A histidine on one of the target's helices, with a phenylalanine beside it, gives this site its character: its ring can both pack against a partner and hydrogen bond to it. The target is a DUF7455 domain-containing protein from Arthrobacter, and the binder is a 65-residue minibinder.

Target sequence: MNTATETVTEAVISPRAALLNEHLKTQDAASPLNYTHDRCDRCGTAAAAKSWFTYSVGDIMLCGHHTLFHLDALLEQNPVSYWIEPEVLAPIKSVIVPKQDFTKGGDGLTDAS

Starting binder: SSRAEIRRRLMKMEAFMGKILKKIEALAAEIKKKGASSEATAFLEALIDLYGILRRKYEKLRRQL

In silico complex, binder last:
Amino acid sequence: MNTATETVTEAVISPRAALLNEHLKTQDAASPLNYTHDRCDRCGTAAAAKSWFTYSVGDIMLCGHHTLFHLDALLEQNPVSYWIEPEVLAPIKSVIVPKQDFTKGGDGLTDAS
Amino acid sequence: SSRAEIRRRLMKMEAFMGKILKKIEALAAEIKKKGASSEATAFLEALIDLYGILRRKYEKLRRQL
């Protein structure tokens, strides 16, 4: 019976991945972004925003590429709130991207629908 | 009213950007002293880019005065 010895490996998740997994469980499933109008603050008009970081001093919106590039710096600055399109985080090791729920944001994320 | 709110927000942005600039200076000095890793270099670049984004937003807000 080897399952008990292998459960220890699940405790080795980076602090960033643990934070992002917890965040993804609670963020609104419905995107707050208008992908037609909200553009990456780094790229300008070339790419739609895929994340929205709110700080006390203002907002920053970034495409998927620049969200990943700036992620550690953005989180280190203690945003008031943030929303990240979950697929943007898929490349990060140990982050579990939940299925999207298009029927109602937030309250049904734990169930299949 | 709205101009006073803009001035208060600009002051908050200056303080926020100043903290980031201090982090940039500290990390750059550490890299110069101890040598660069790929992770330290990437993080420094991310902080510089973040500072630049905030500076552009600051200038845009300041023009509203």

All structures and binding effects here come from prediction, not from laboratory tests.

The binder's first helix lies against target Y55, V57, E76 and Q77. Its second runs along the target helix bearing F69, H70 and A73, then reaches D41, R42 and I60. Each variant is built on, and compared with, the best design so far, called the parent.

## Variant 1: A46V

For A46V, predicted binding is far weaker than the parent's. The alanine, in the binder's second helix, rests against target H70, and with valine no reliable complex emerges. A branched side chain may need more room than this spot offers.

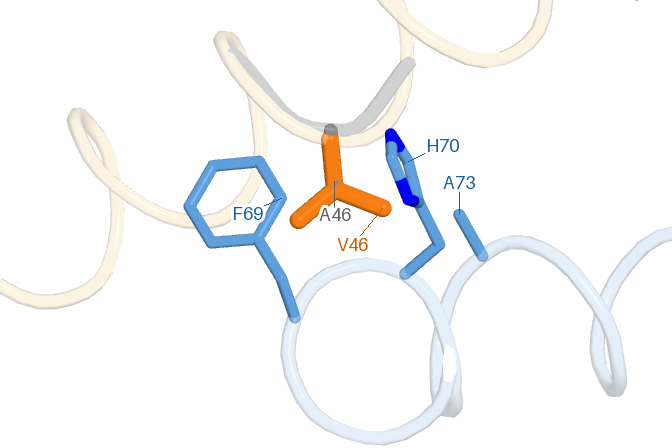
A46V laid onto the parent's pose near target F69, H70 and A73, with the old side chain gray, the new one orange and target residues blue. Here and below, any dashes link polar atoms that lie close in one sampled model; only those that persist from model to model count as bonds in the text.

## Variant 2: K23G and D49F

When K23G and D49F are modeled, the complex is greatly destabilized. In the parent, binder K23 forms a salt bridge with target E76, while binder D49 pairs with target R42 and hydrogen bonds to H70. The variant lacks both charges and finds no convincing placement. Either swap could be responsible.

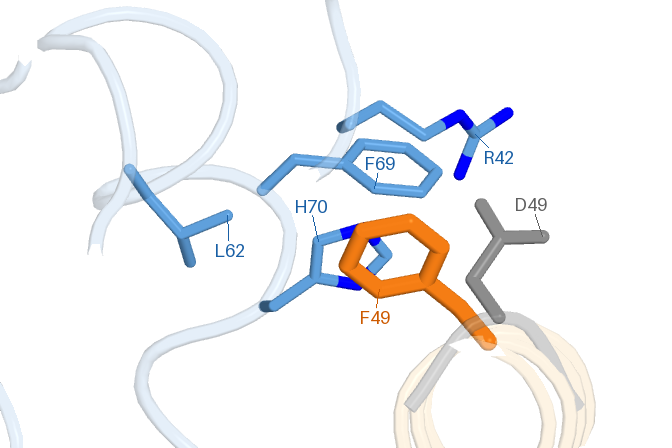
D49F near target R42, L62, F69 and H70.

## Variant 3: A46I

The A46I variant's predicted grip is much looser. Isoleucine, like valine, branches close to the backbone, and again the binding arrangement becomes uncertain. This supports the idea that space beside target H70 is tight.

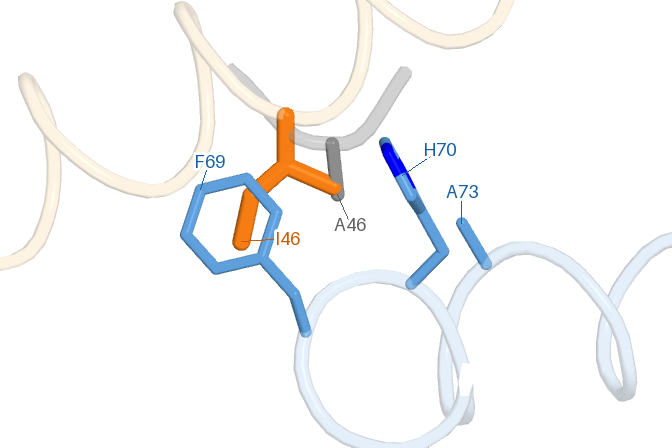
A46I near target F69, H70 and A73.

## Variant 4: A42H

With A42H, predicted binding improves. The alanine, early in the second helix, only grazes target F69. Histidine reaches far enough to lie against that residue and hydrogen bond to its backbone, which plausibly explains the gain. This variant becomes the parent.

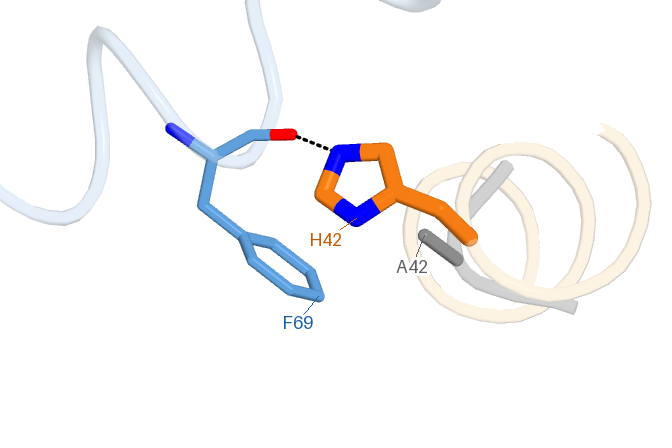
A42H beside target F69.

## Variant 5: F43V and A46P

Modeling F43V with A46P destabilizes the complex greatly. Binder F43 covers target D72, A73 and E76, whereas the shorter valine makes no lasting contact. The proline still touches target F69 and makes a backbone hydrogen bond to H70, but binder H42 loses its hold on F69. Lost packing and a proline-distorted helix are both possible causes.

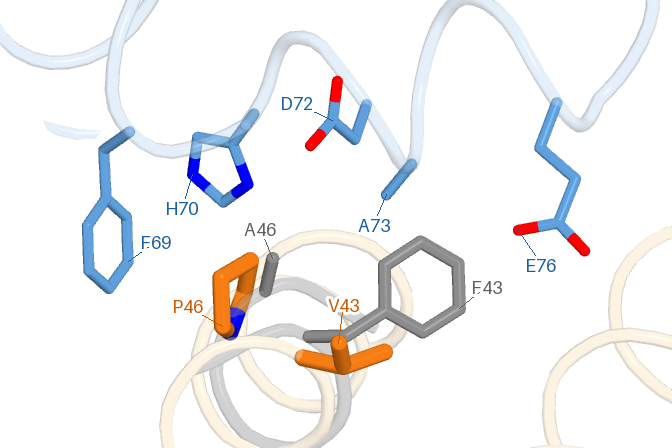
A46P and F43V near target F69, H70, D72, A73 and E76.

## Variant 6: F16M and F43L

With F16M and F43L, the computed grip is far looser. Binder F16, in the first helix, normally sits against target Y55 and V57, and binder F43 against the target helix. The replacements are hydrophobic but lack flat rings, and no dependable complex results. We cannot tell which ring is missed more.

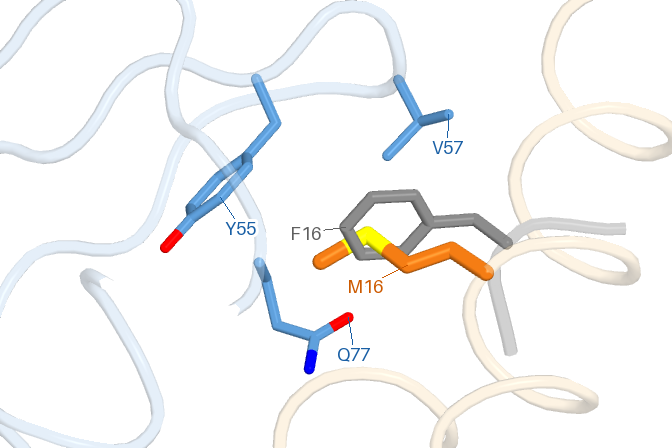
F16M near target Y55, V57 and Q77.

## Variant 7: F43W and L47A

For F43W with L47A, predicted binding falls sharply. Both original residues touch target A73, from neighboring turns of the second helix. With one enlarged and the other trimmed, the binder has no trustworthy placement. Crowding by tryptophan or a gap left by leucine could each account for this.

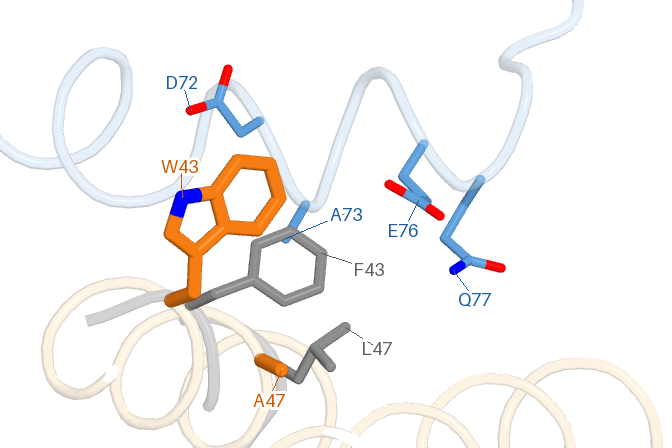
F43W and L47A near target D72, A73, E76 and Q77.

## Variant 8: K12R and F43H

When K12R and F43H are modeled, the complex is stabilized. Binder K12 only brushes target V57, and arginine is similarly peripheral, skimming S56 and V57. At binder position 43, histidine trades phenylalanine's broad packing for a hydrogen bond to target E76. A polar ring may suit this acidic neighborhood, though neither swap is tested alone. Both pass into the parent.

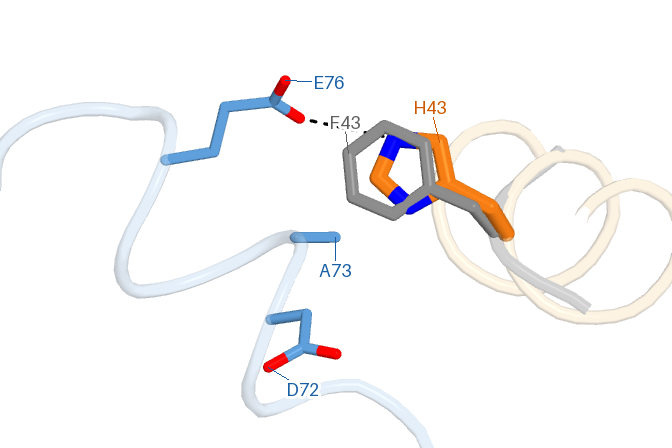
F43H near target D72, A73 and E76.

## Variant 9: L54F

The L54F variant's predicted grip is about the same as before. Leucine, late in the second helix, meets target I60, and phenylalanine extends that contact to Y55 and V57. Binder H43 also picks up target D72. The added contacts bring no clear benefit, so the parent keeps leucine.

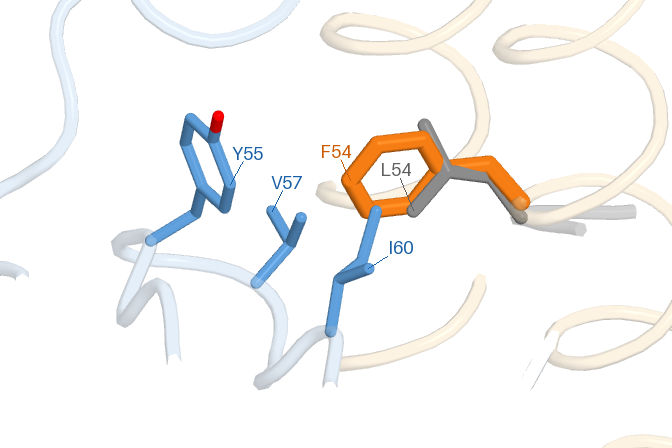
L54F near target Y55, V57 and I60.

## Variant 10: H42M

With H42M, predicted binding is essentially unchanged. Methionine still lies against target F69 but gives up the backbone hydrogen bond. Elsewhere, binder H43, L50 and I53 gain contact with target D72, Q77 and R42, respectively. Reaching F69 may matter more than the hydrogen bond, or these gains may compensate. Histidine stays.

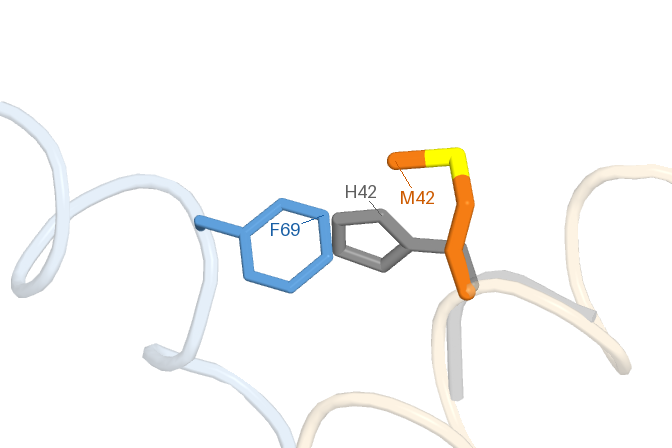
H42M beside target F69.

## Variant 11: L47F

When L47F is modeled, the complex is strongly destabilized. Phenylalanine keeps leucine's contact with target A73 and adds Q77, while binder D49 gains target F69. Farther along, however, binder I53 leaves target D41 and binder L54 leaves target I60. The larger ring seems to lever that end of the helix away.

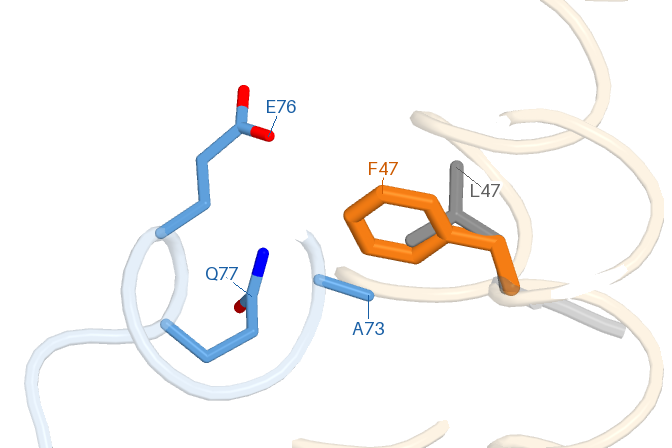
L47F near target A73, E76 and Q77.

## Variant 12: M13L and K23N

The computed grip of the M13L and K23N variant is much looser. Leucine only grazes target V57, where methionine sits snugly. Binder K23 lightly touches target E76 and Q77 in this parent, and asparagine brushes just Q77. Binder I53 also loses target I60, though a few contacts form elsewhere. Shorter reach along the first helix may be the cost, but the swaps cannot be separated.

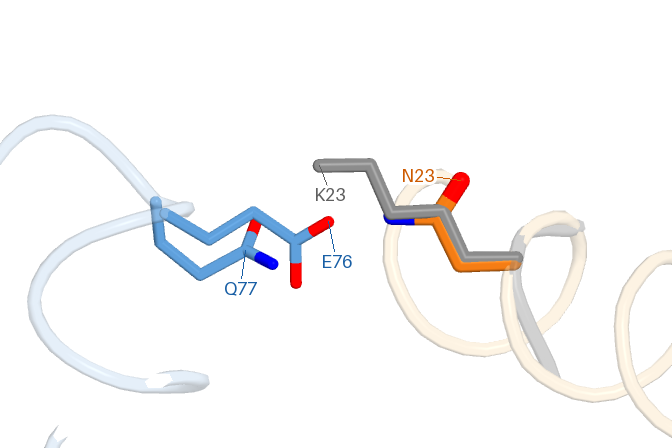
K23N near target E76 and Q77.

## Variant 13: H43E

For H43E, predicted binding weakens. Histidine's hydrogen bond to target E76 gives way to a negative charge close to that glutamate. Repulsion is the likely cause, and a new contact between binder I53 and target R42 does not make up for it.

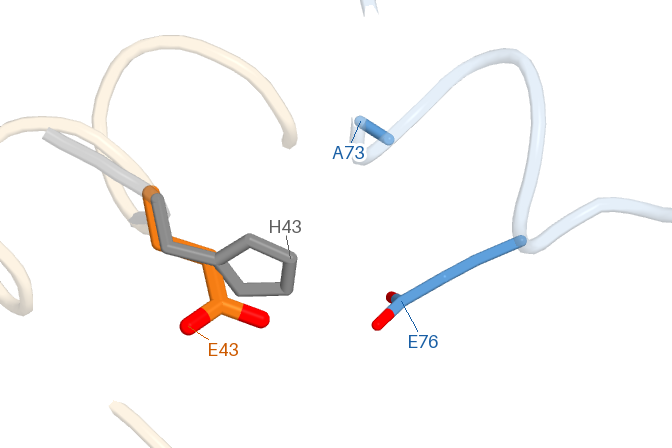
H43E near target A73 and E76.

## Variant 14: R9H and A46S

Modeling R9H with A46S stabilizes the complex. Binder R9 scarcely reaches target V57 in this parent, whereas histidine hydrogen bonds to its backbone. Serine stays against target H70, as alanine does, and adds hydrogen bonds to H70 and the backbone of F69. Binder I53 gains target R42 too. Serine is probably small enough to fit where valine and isoleucine do not, but the credit belongs to the pair. Both swaps are carried forward.

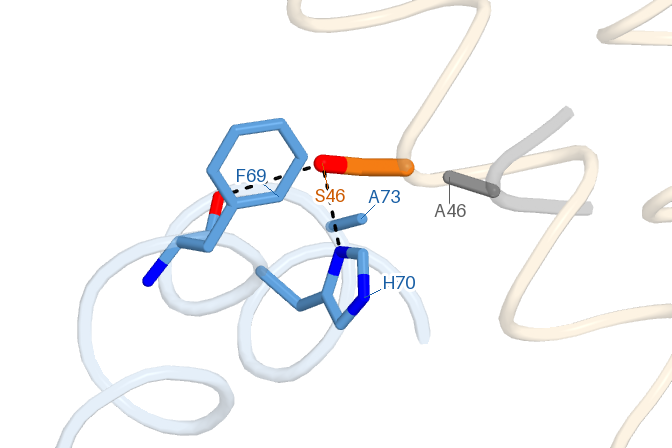
A46S near target F69, H70 and A73.

## Variant 15: D49M

The D49M variant's predicted grip is neither clearly tighter nor looser. Methionine keeps aspartate's packing against target R42 and H70 without its salt bridge or hydrogen bond. Binder I20 and H43 also lose contact with target Q77 and A73, respectively. The charge therefore appears dispensable here, although the parent retains aspartate.

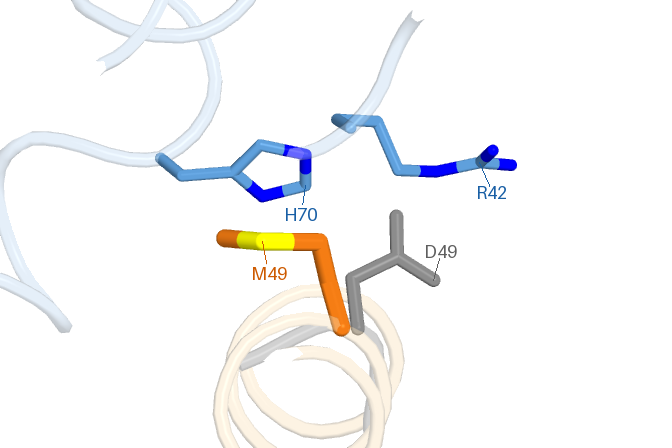
D49M beside target R42 and H70.

## Variant 16: I20K and D49E

With I20K and D49E, predicted binding is weaker. Lysine keeps isoleucine's contact with target Q77 and hydrogen bonds to it, while binder K23 loses its own bond to Q77. Glutamate preserves the salt bridge with target R42 but not the hydrogen bond to H70. Binder L50 gains target H70, and binder I53 loses target R42. These exchanges do not single out a cause.

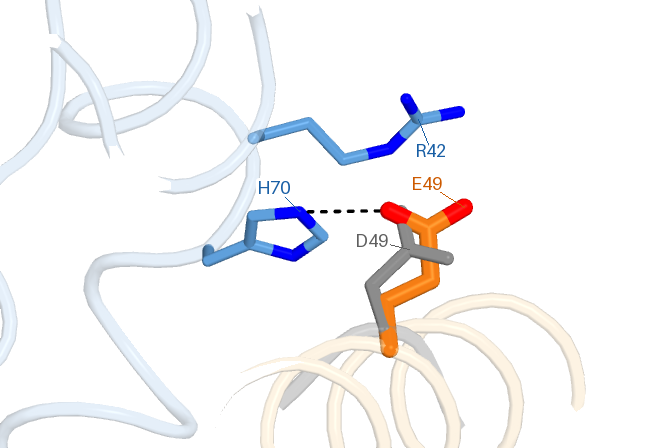
D49E beside target R42 and H70.

## Variant 17: K34W and L54K

When K34W and L54K are modeled, the complex is greatly destabilized. Binder position 34, in the first helix, has no steady contact with the target as either residue. Lysine at 54 still touches target I60, and binder H9 gains packing on target V57, so the contacts explain little. A charge beside hydrophobic I60 may be costly, but tryptophan could also disturb the binder.

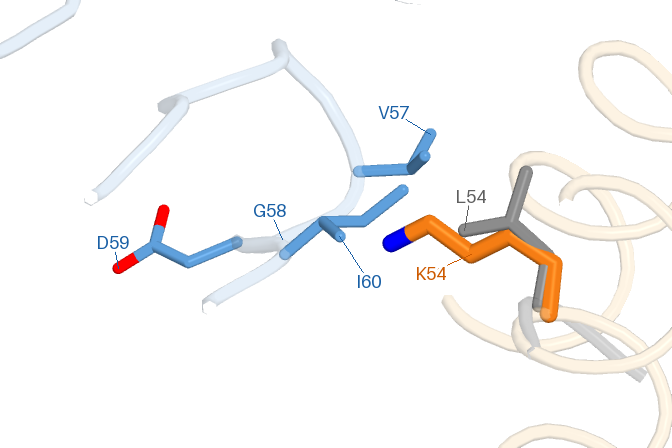
L54K near target V57, G58, D59 and I60.

## Variant 18: I20L

The I20L variant's predicted grip is roughly unchanged. Leucine sits more loosely against target Q77 than isoleucine does, and binder K23 loses its salt bridge with target E76. Neither loss seems to cost much. The parent keeps isoleucine.

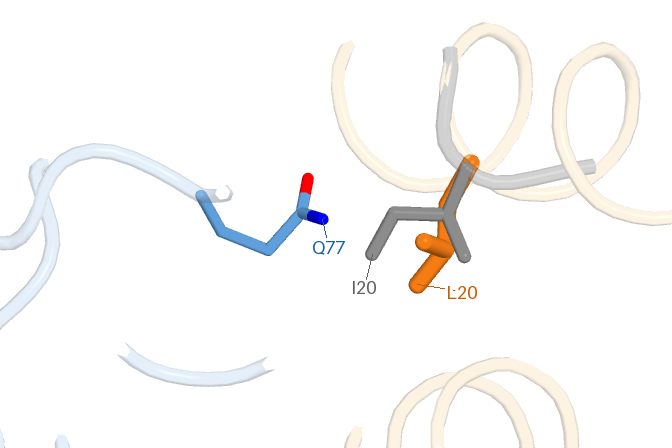
I20L beside target Q77.

## What the target favors

The best design is variant 14, carrying R9H, K12R, A42H, F43H and A46S. Its modeled interface is confident, and it is predicted to bind far better than the starting binder.

Final binder: SSRAEIRRHLMRMEAFMGKILKKIEALAAEIKKKGASSEATHHLESLIDLYGILRRKYEKLRRQL

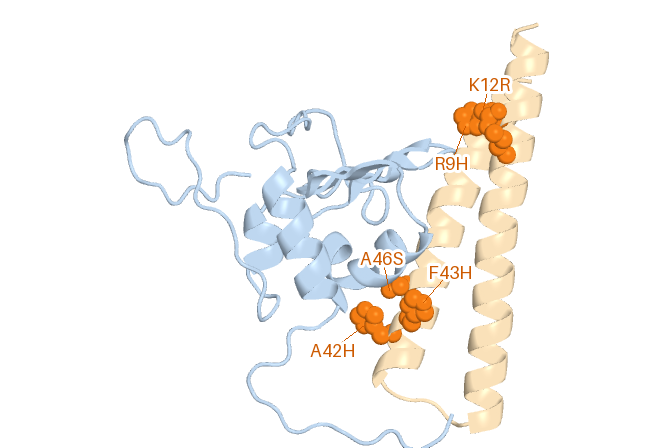
The final complex, with the target pale blue, the binder pale orange and side chains that differ from the start as orange spheres.

The predictions favor a close fit along the target helix. Binder position 46 needs a small side chain beside target H70, with serine in the best design. Position 42 benefits from reaching target F69, through histidine or methionine. Position 43 suits histidine, which hydrogen bonds to target E76, and binder L47 and L50 supply modest hydrophobic bulk near target A73.

Farther along, binder position 49 accepts aspartate or methionine against target R42 and H70, and position 54 accepts leucine or phenylalanine against target I60. Binder I53 also covers I60, while binder K57 pairs with target D41. On the first helix, the best design presents H9, M13 and F16 to the target's Y55 and V57 patch, and I20 and K23 to its E76 and Q77 edge, though most of these are not tested singly.

The predictions argue most clearly against branched side chains at binder position 46, phenylalanine at 47 and a negative charge at 43, next to target E76.